The binder covered a largely helical surface of subunit NDUFA2 from Blastocystis, made up of the start of the target chain and neighbouring helices and loops. The binder was an antibody Fv, with each chain numbered sequentially. All structures were modelled, so every effect on binding should be read as a prediction, not a measurement.

Target sequence: MAWRYKLGKCLQEVRFLYCESSAGSKGVRDFIEKQYYSLKAMNPILPIIVRECDGTRAKVLARYDYNNMRELDLEDMTDKEVENCMKRLVEIGEVMPKCPTAIPRPESVV

Starting design: VH: QVQLVQSGAEVKKPGASVKVSCKASGYTFTDYVIVWVRQAPGQGLEWMGDLIIINGYAFYSENFKGRVTMTRDTSTSTVYMELSSLRSEDTAVYYCARLHEEIPVLDHWGQGTLVTVSS VL: DIQMTQSPSSLSASVGDRVTITCQASQDVGRDLSWYQQKPGKAPKLLIYYASRLADGVPSRFSGSGSGQDYTLTISSLQPEDFATYYCLQDYDEDRTFGQGTKLEIK

Predicted structure:
């Protein structure tokens, strides 16, 4: 549960690229079909861009603060392996430099 | 001051339904997620599901899927949990809790609502 | 489903004792682990988040440690008000799973 709610806190944008028909993109297609709407519901302001491109390798691009970018290759992954990649993108964001105007909120926990 | 105030104790027969309310105050209701957790007498805590207030989207534990419905009324800042087809094993204290905005932990809890299912 | 197993299920200790409670996950839960204290007749209260971070207003005698599958809650010098049941919670996968609880009794 936690990583899904953190996605829009840690990332500025998520972009999926995949082929609509290829076997190598099946895991990404399955992940999007199963989880796109729930991720969007949990992160209503986070841009989650889905781009089908004939012949492309499956991948995800994450944009962080200060336009830092990370790309992960998703070719031949299962939908569960794609989910694990998303968890990793969140973990990367949790240790990246935050915007200097971000205010620490210890009081927001309790 | 964040507060979650739940409806009173209920006694139900097997096969009935129960609807527990949780009224929120002291914060912007629509900015948060409400989580439901139950505790059978002498037992541990069990997660039931999450309700995203801004859009009404709910995630249910597989243990309760098909029997639980979570809803909200933004005009009264109130969340509802309805559990149907009650069994004696559903006797428990039912808690609503708020998910923290930044850190996904349960930072504020209602006082609990005892639901007793007996024939 | 990730299983969470707490040890011990109960224990008795004296004021001033150092108490250690463990929580074992059936798979890696990273830092998506929190600890809650529940006194009889009360709702749970958050103690520790992200495995080791102390929640606001929680006494410094409480600490959390661990990673991967093995996590520990420690009370460095037990006080009478620490009589309670303690729960770990994993929040890593698509579910939230509590440990079965550890009841702490003060002699």
């Amino acid at each position: 549960m936690a990583w899904r709610y953190k996605l829009g806190k840690c990332l500025q944008e998520v972009r999926f690229l995949y082929c609509e028909s290829s076997a190598g993109s099946k895991g990404v297609r399955d992940f999007i079909e199963k989880q796109y709407y729930s991720l969007k519901a949990m992160n209503p302001i986070l841009p989650i861009i889905v781009r089908e491109c004939d012949g492309t390798r499956a991948k995800v691009l994450a944009r962080y603060d200060y336009n830092n970018m990370r790309e992960l290759d998703l070719e031949d992954m299962t939908d569960k392996e794609v989910e694990n990649c998303m968890k990793r993108l969140v973990e990367i964001g949790e240790v990246m430099p935050k915007c200097p105007t971000a205010i620490p909120r210890p009081e927001s926990v309790v | 001051q964040v507060q979650l105030v739940q409806s009173g104790a209920e006694v139900k027969k097997p096969g009935a339904s129960v609807k527990v309310s949780c009224k929120a105050s002291g914060y912007t209701f629509t900015d948060y997620v409400i989580v439901w957790v139950r505790q059978a007498p002498g037992q541990g805590l069990e997660w039931m599901g999450d309700l995203i207030i801004i859009n009404g989207y709910a995630f249910y534990s597989e243990n309760f899927k098909g029997r639980v419905t979570m809803t909200r009324d933004t005009s009264t800042s109130t969340v509802y949990m309805e559990l149907s087809s009650l069994r004696s094993e559903d006797t428990a204290v039912y808690y609503c809790a708020r998910l923290h905005e930044e850190i996904p932990v349960l930072d504020h809890w209602g006082q609990g609502t005892l639901v007793t299912v007996s024939s | 489903d990730i299983q969470m197993t707490q040890s011990p299920s109960s224990l008795s200790a004296s004021v001033g004792d150092r108490v250690t409670i463990t929580c074992q996950a059936s798979q890696d839960v990273g830092r998506d682990l929190s600890w809650y204290q529940q006194k009889p007749g009360k709702a749970p209260k958050l103690l520790i988040y992200y495995a080791s971070r102390l929640a606001d207003g929680v006494p410094s005698r409480f600490s959390g440690s661990g990673s991967g599958q093995d996590y520990t809650l420690t009370i460095s010098s037990l006080q009478p008000e620490d009589f309670a049941t303690y729960y770990c919670l994993q929040d890593y996968d698509e579910d939230r799973t509590f440990g079965q609880g550890t009841k702490l009794e003060i002699k």

The starting design served as the running best for round 1, which combined heavy-chain Ile52Leu with light-chain Asp32Lys. The isoleucine had rested against target Tyr5, Ala41 and Met42, while the aspartate touched target Ala2 and formed a salt bridge with Lys6. The pair yielded a binder predicted to grip far less firmly. No reliable pose emerged, but placing a lysine opposite target Lys6 plausibly turned attraction into repulsion.

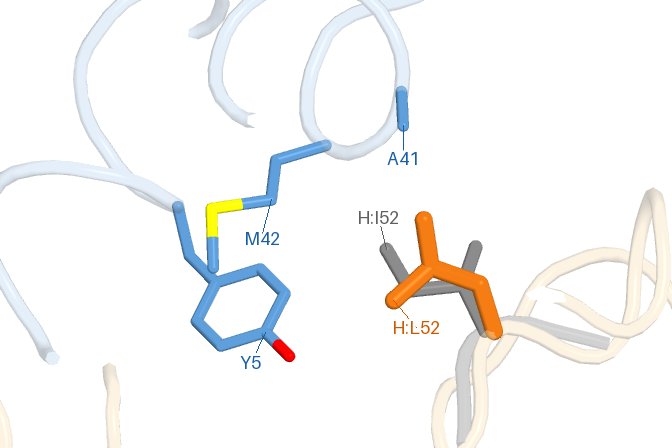
Heavy-chain Ile52Leu is laid onto the earlier pose beside target Tyr5, Ala41 and Met42, with the old side chain gray, the new one orange and target residues blue. These views use one predicted model apiece and draw its polar contacts as dashes; the text follows the consensus of the predictions, so the two can differ.

Round 2 made the heavy-chain replacements Tyr57Phe, Phe59Leu and Pro104Ile. On the target, the tyrosine had touched Ser38 and Ala41, the phenylalanine Met1, Ser38 and Met42, and the proline Ala2 and Lys6. With these applied, contact was expected to strengthen, and this became the running best. The pose shifted, and light-chain Tyr50 lost its hydrogen bond to target Glu94. Heavy-chain Phe57 kept the tyrosine's partners, Leu59 kept only Met42, and Ile104 added target Tyr5. Fuller burial of that ring may have helped, though no replacement was tested alone.

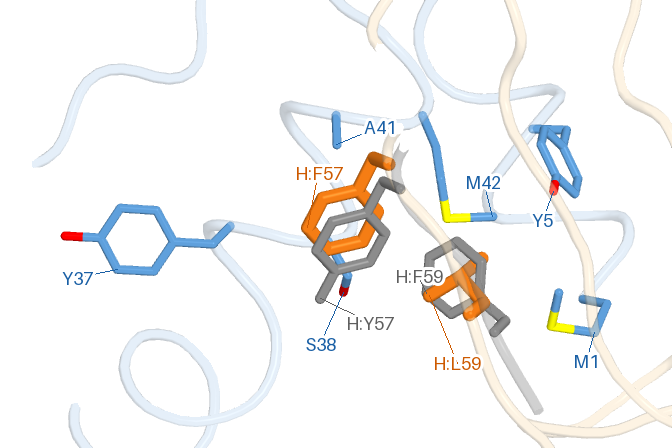
Heavy-chain Phe59Leu and Tyr57Phe are shown with target Met1, Ser38, Ala41 and Met42.

Round 3 tried heavy-chain Phe57Leu with light-chain Asp32Tyr and Asp93Glu. The phenylalanine had covered target Ser38 and Ala41, Asp32 now only grazed Ala2 and Lys6, and Asp93 made backbone hydrogen bonds with Met1 and Arg4. Predicted binding deteriorated. The leucine lost target Ser38, the tyrosine lay against Ala2, Trp3 and Lys6, and the glutamate paired with Lys80 and Lys87 but approached Glu83. Losing the ring and the acid near Lys6 may have outweighed these additions.

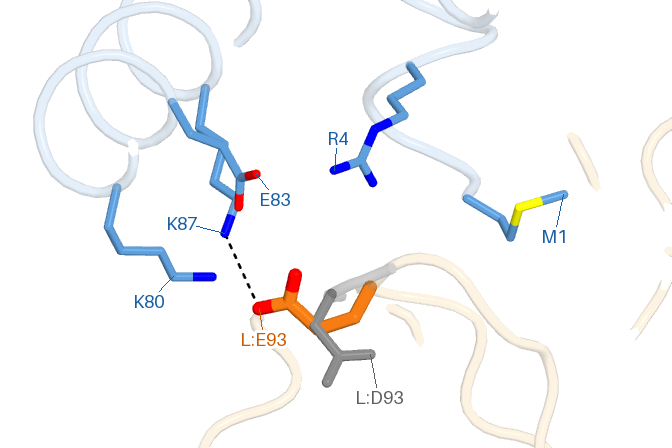
Light-chain Asp93Glu is shown with target Met1, Arg4, Lys80, Glu83 and Lys87.

Round 4 paired heavy-chain Glu101Ser, where a backbone hydrogen bond reached target Lys9, with light-chain Arg31Lys, where there was then no steady contact. The modelled binder gripped about as firmly as the running best. The serine only brushed Lys9 and the new lysine stayed free, suggesting that neither side chain mattered much in this pose.

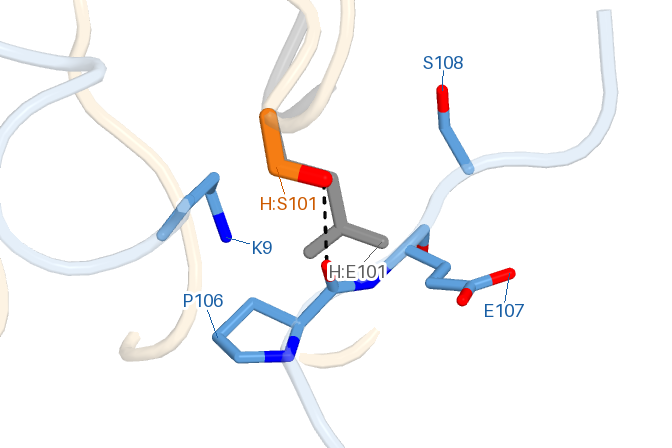
Heavy-chain Glu101Ser is shown with target Lys9, Pro106, Glu107 and Ser108.

Round 5 brought heavy-chain Val33Pro, Ile52Val and Leu59Phe. The old residues had touched, respectively, target Tyr5, the Tyr5–Ala41–Met42 patch, and Met42. Contact was predicted to weaken. The proline still met Tyr5, the shorter valine scarcely reached its patch, and the phenylalanine spread over Met1, Ser38 and Met42. Proline may have strained its loop, but the contacts did not settle the cause.

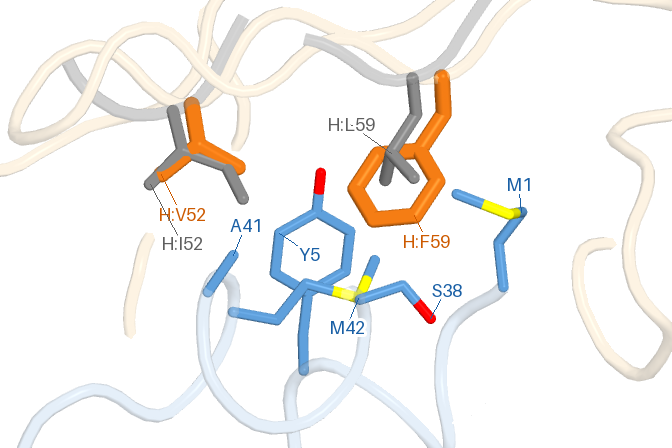
Heavy-chain Leu59Phe and Ile52Val are shown with target Met1, Tyr5, Ser38, Ala41 and Met42.

Round 6 joined heavy-chain Ile52Pro and Asn55Glu to light-chain Arg96Gln. The isoleucine had occupied the same patch, the asparagine hydrogen-bonded to the backbone of target Ala41, and the arginine lay against target Met1. Computed binding deteriorated sharply, with no dependable pose. Proline could have distorted the loop, and glutamate cannot donate a side-chain hydrogen bond as asparagine does.

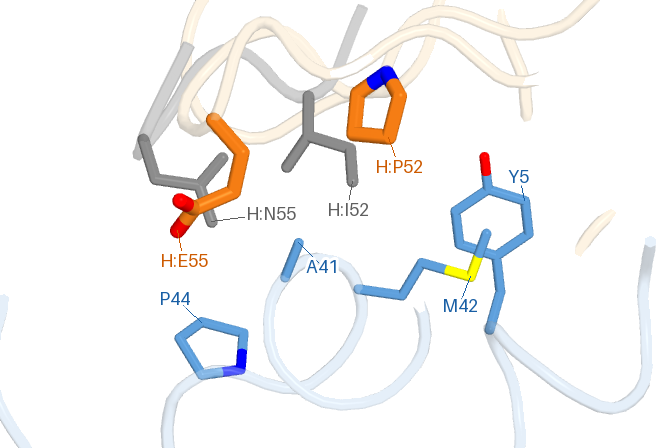
Heavy-chain Ile52Pro and Asn55Glu are shown with target Tyr5, Ala41, Met42 and Pro44.

Round 7 tested light-chain Asp32Glu and Glu94Ala. The aspartate had skimmed target Ala2 and Lys6, and the glutamate sat near the like charge of target Glu83. The result was predicted to grip about as firmly as the running best. The longer acid bridged to Lys6, and the alanine lightly touched target Met1 and Arg4. The contacts did not explain why better charge matching brought no gain.

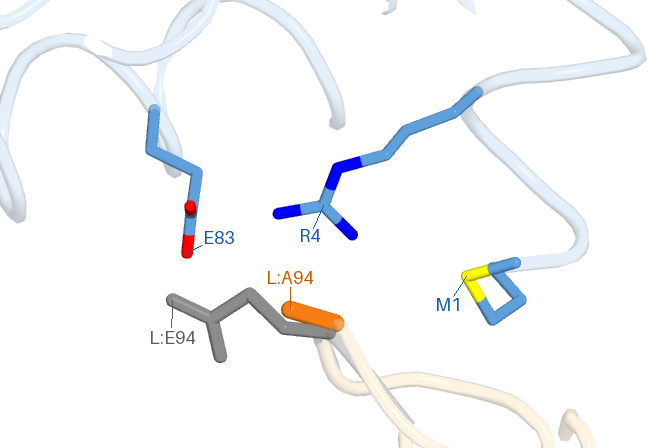
Light-chain Glu94Ala is shown with target Met1, Arg4 and Glu83.

Round 8 combined heavy-chain Ile52Val, at the target's Tyr5–Ala41–Met42 patch, with light-chain Ala51Ile, at a position without steady contact. Contact was expected to strengthen, and both were carried forward. The valine touched only Met42 and the new isoleucine stayed off the target, but the pose shifted. Heavy-chain Trp47 and Leu59 now met target Met1, and light-chain Tyr50 met Lys6. The benefit probably came from this reseating, since the same valine had belonged to a losing combination in round 5.

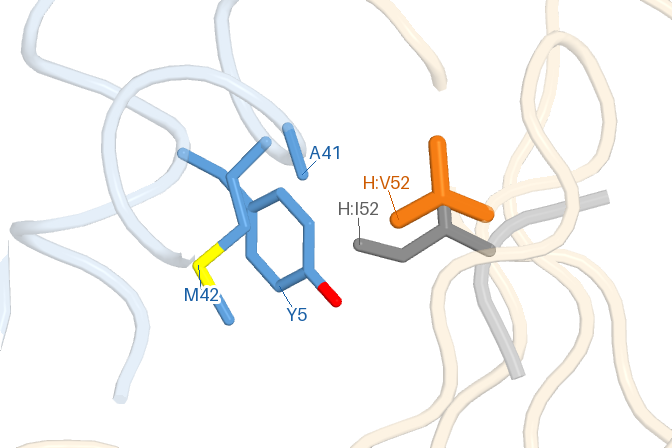
Heavy-chain Ile52Val is shown with target Tyr5, Ala41 and Met42.

Round 9 tried heavy-chain Leu59Ile with light-chain Arg53Tyr and Asp91Val. The leucine had touched target Met1, the arginine grazed target Pro104, and the aspartate lay against Met1 and Ala2, bonding to both backbone to backbone. Predicted binding deteriorated. The isoleucine added Met42 and the tyrosine settled on Pro104, while the valine kept the backbone bonds but no longer nestled against Met1. An acid may suit the target's positively charged amino terminus better.

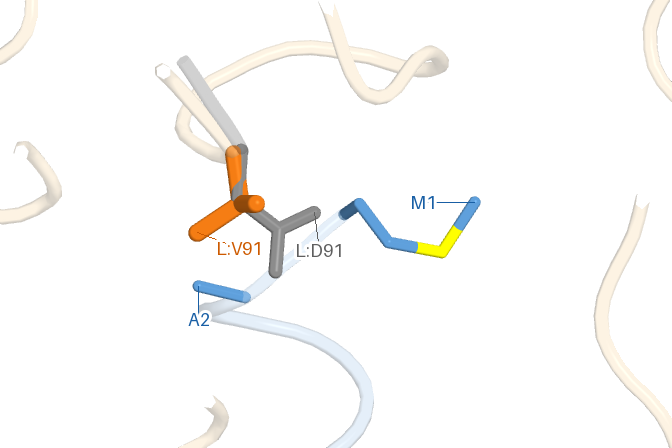
Light-chain Asp91Val is shown with target Met1 and Ala2.

Round 10 paired heavy-chain Phe57Asp with light-chain Arg31Leu. The ring had covered target Ser38, Ala41 and Met42, and the arginine by now formed a salt bridge with target Glu94. This yielded a binder predicted to grip far less firmly, and it could not be placed reliably. Besides the lost bridge, burying a charge on a mostly nonpolar patch was a likely cost.

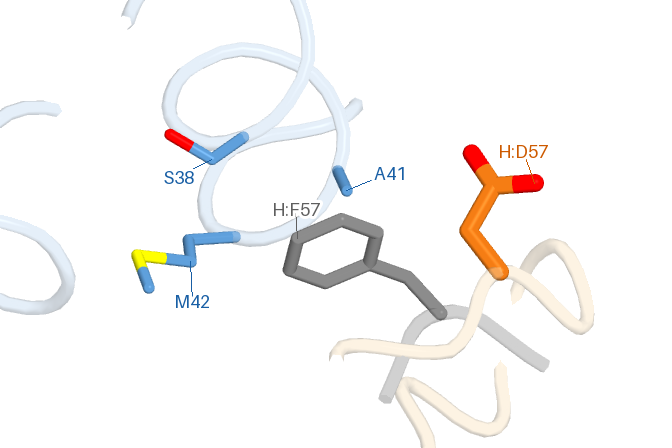
Heavy-chain Phe57Asp is shown with target Ser38, Ala41 and Met42.

Round 11 made heavy-chain Leu59Phe, beside target Met1, and light-chain Arg53Ile, at the fringe of target Pro104. Contact was expected to persist essentially unchanged. The phenylalanine reached both Met1 and Met42, while the isoleucine made no lasting contact. Either hydrophobic side chain seemed adequate against the methionines.

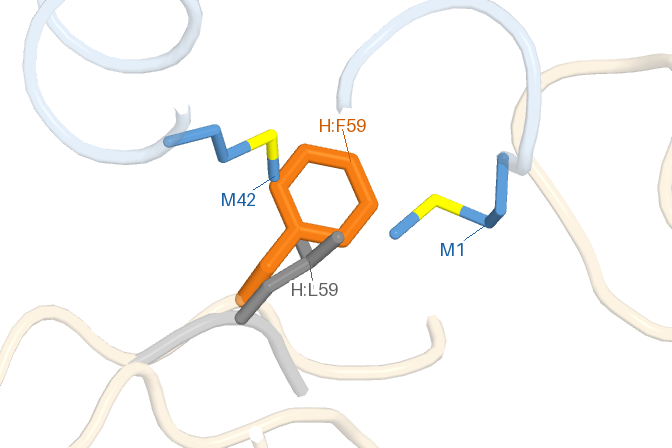
Heavy-chain Leu59Phe is shown with target Met1 and Met42.

Round 12 again replaced the leucine touching target Met1, pairing heavy-chain Leu59Phe with heavy-chain Glu101Ser at the backbone hydrogen bond to target Lys9. Modelled binding remained comparable. The ring again spanned both methionines, and the serine kept the Lys9 bond, which apparently did not require glutamate.

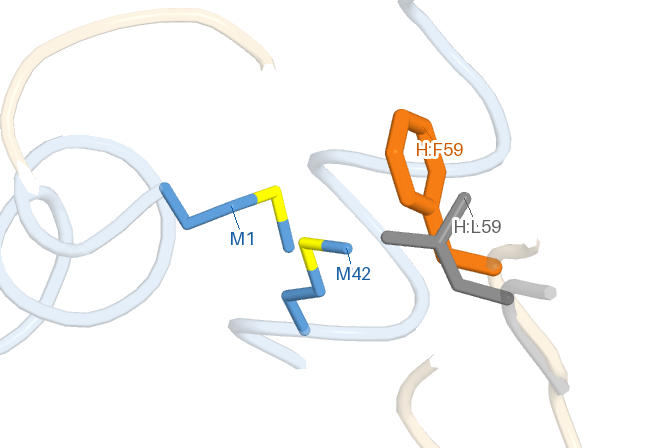
Heavy-chain Leu59Phe is drawn beside target Met1 and Met42.

Round 13 tested light-chain Arg31Thr and Tyr92Asp. The arginine had bridged to target Glu94, and the tyrosine's backbone bonded to that of target Met1. The predicted grip was about as firm as that of the running best. The threonine lost the bridge, while the aspartate kept the backbone bond and paired with target Lys87, perhaps trading one charge pair for another.

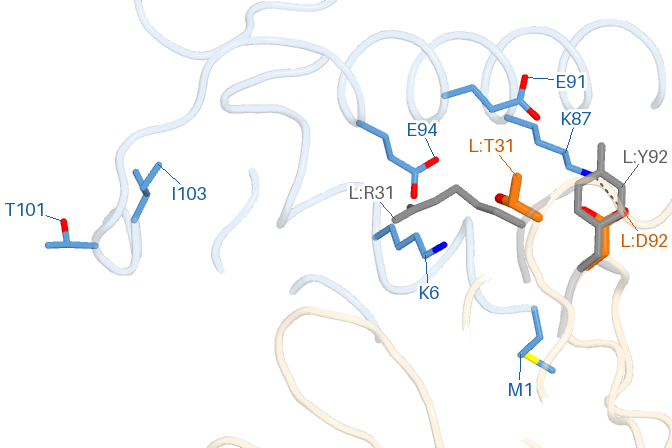
Light-chain Tyr92Asp and Arg31Thr are shown with target Met1, Lys87 and Glu94.

Round 14 combined light-chain Arg31Lys, at the bridge to target Glu94, with light-chain Asp95Pro, where the aspartate just brushed target Met1. Contact was expected to strengthen, giving a new running best. The lysine kept the bridge and hydrogen-bonded to the backbone of target Thr101, despite nearing Lys6. The proline made no steady contact, but nearby light-chain Asp91 gained hydrogen bonds to the Met1 and Ala2 backbone, Asp93 paired with target Lys80, and light-chain Glu94 escaped target Glu83. Proline may have set this loop in a favorable shape, although it was not tested alone.

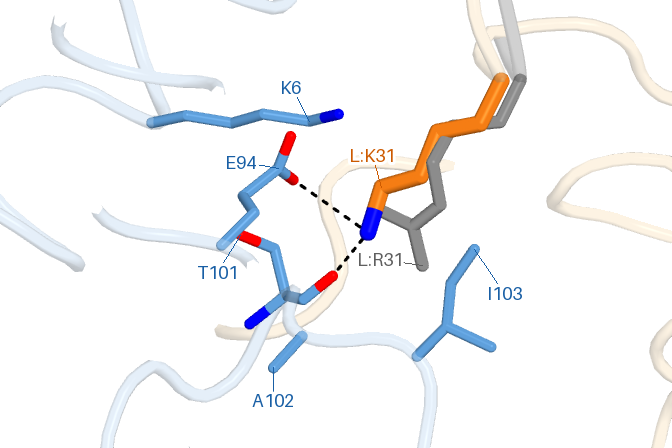
Light-chain Arg31Lys is shown with target Lys6, Glu94 and Thr101.

Round 15 tried heavy-chain Glu101Asp with light-chain Lys31Arg and Tyr92Asn. The glutamate had bonded to target Lys9, the lysine to target Glu94 and Thr101, and the tyrosine to Met1 while leaning on Lys87. Predicted binding remained comparable. All these bonds survived, with the arginine adding target Ile103 and the asparagine leaving Lys87. Either basic residue therefore seemed serviceable at light-chain position 31.

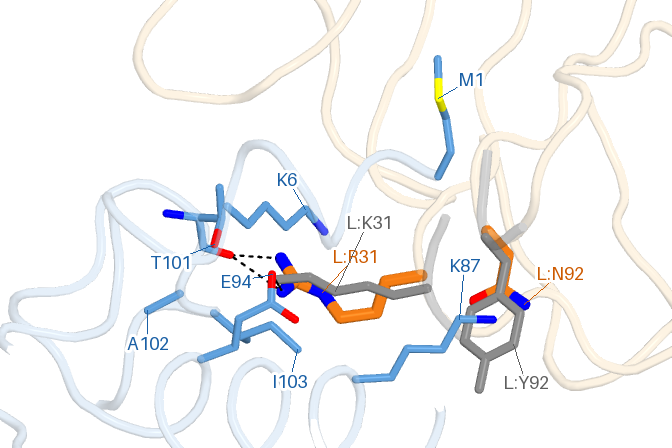
Light-chain Lys31Arg and Tyr92Asn are shown with target Met1, Lys87, Glu94, Thr101 and Ile103.

Round 16 paired heavy-chain Phe57Tyr, over target Ser38, Ala41 and Met42, with light-chain Arg53Leu, at the edge of target Pro104. The modelled binder gripped about as firmly as the running best. The tyrosine retained Ser38 and Ala41, and the leucine rested on Pro104. Keeping an aromatic ring appeared sufficient.

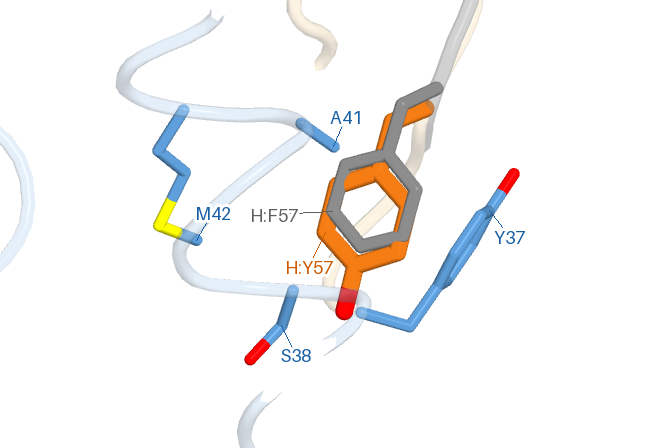
Heavy-chain Phe57Tyr is shown with target Tyr37, Ser38, Ala41 and Met42.

Round 17 changed the same residues, with the same starting contacts, through heavy-chain Phe57Arg and light-chain Arg53Tyr. Contact was predicted to weaken. The new arginine kept only target Ala41, the tyrosine met target Ile103, and heavy-chain Leu59 lost Met1. The missing ring was a likely cause, though Arg53Tyr had also accompanied a decline in round 9.

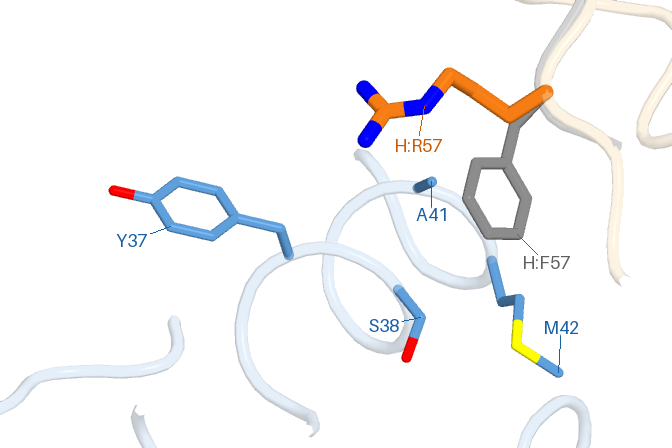
Heavy-chain Phe57Arg is shown with target Tyr37, Ser38, Ala41 and Met42.

Round 18 combined heavy-chain Leu99Ser and light-chain Arg96Pro, whose old side chains had pressed against target Tyr5 and Met1, respectively. Computed binding deteriorated greatly, and no trustworthy pose was found. Shortening both probably stripped cover from the center of the interface.

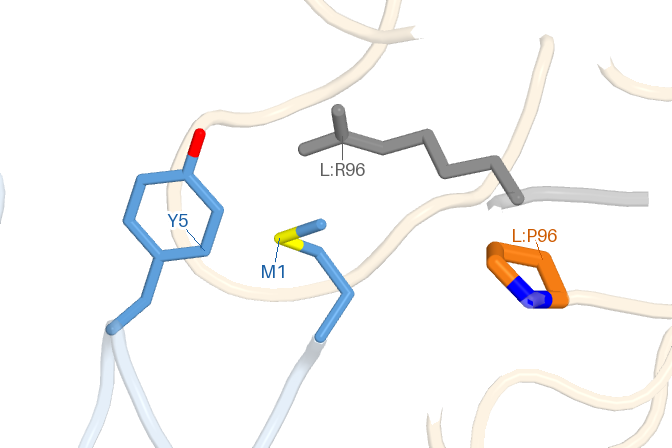
Light-chain Arg96Pro is shown with target Met1 and Tyr5.

The overall best came from round 14 and was predicted to bind far better than the start, with a confidently modelled interface. It carried heavy-chain Ile52Val, Tyr57Phe, Phe59Leu and Pro104Ile, and light-chain Arg31Lys, Ala51Ile and Asp95Pro.

Final design: VH: QVQLVQSGAEVKKPGASVKVSCKASGYTFTDYVIVWVRQAPGQGLEWMGDLVIINGFALYSENFKGRVTMTRDTSTSTVYMELSSLRSEDTAVYYCARLHEEIIVLDHWGQGTLVTVSS VL: DIQMTQSPSSLSASVGDRVTITCQASQDVGKDLSWYQQKPGKAPKLLIYYISRLADGVPSRFSGSGSGQDYTLTISSLQPEDFATYYCLQDYDEPRTFGQGTKLEIK

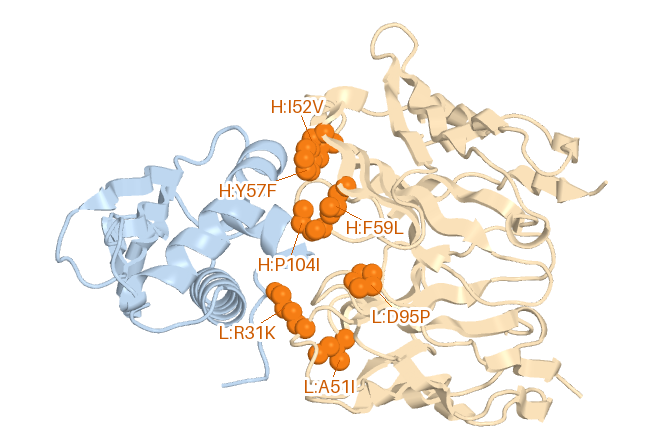
The whole final complex is shown with the target pale blue, the binder pale orange and side chains that differ from the start as orange spheres.

The predictions favored nonpolar cover around target Met1 and Tyr5. Heavy-chain Val33, Leu99 and Ile104 surrounded Tyr5 while Asp50 hydrogen-bonded to it. Heavy-chain Trp47, leucine or phenylalanine at heavy-chain 59, and light-chain Arg96 enclosed Met1. The target's Ser38–Ala41–Met42 patch favored an aromatic ring at heavy-chain 57, with Asn55 bonding to the Ala41 backbone and valine or isoleucine at 52.

On the light chain, the models favored backbone bonding from positions 91 and 92 to the target's amino terminus, an acid at 32 facing target Lys6, and a loop with Pro95 that presented acids to target Arg4, Lys80 and Lys87. A base at light-chain 31 suited target Glu94 but was not indispensable.

Although replacements always came in groups, the predictions argued against a charge or a leucine at heavy-chain 57, proline at heavy-chain 33 or 52, lysine at light-chain 32, and shortening heavy-chain Leu99 or light-chain Arg96. Extra contacts at the rim did not by themselves improve predicted binding.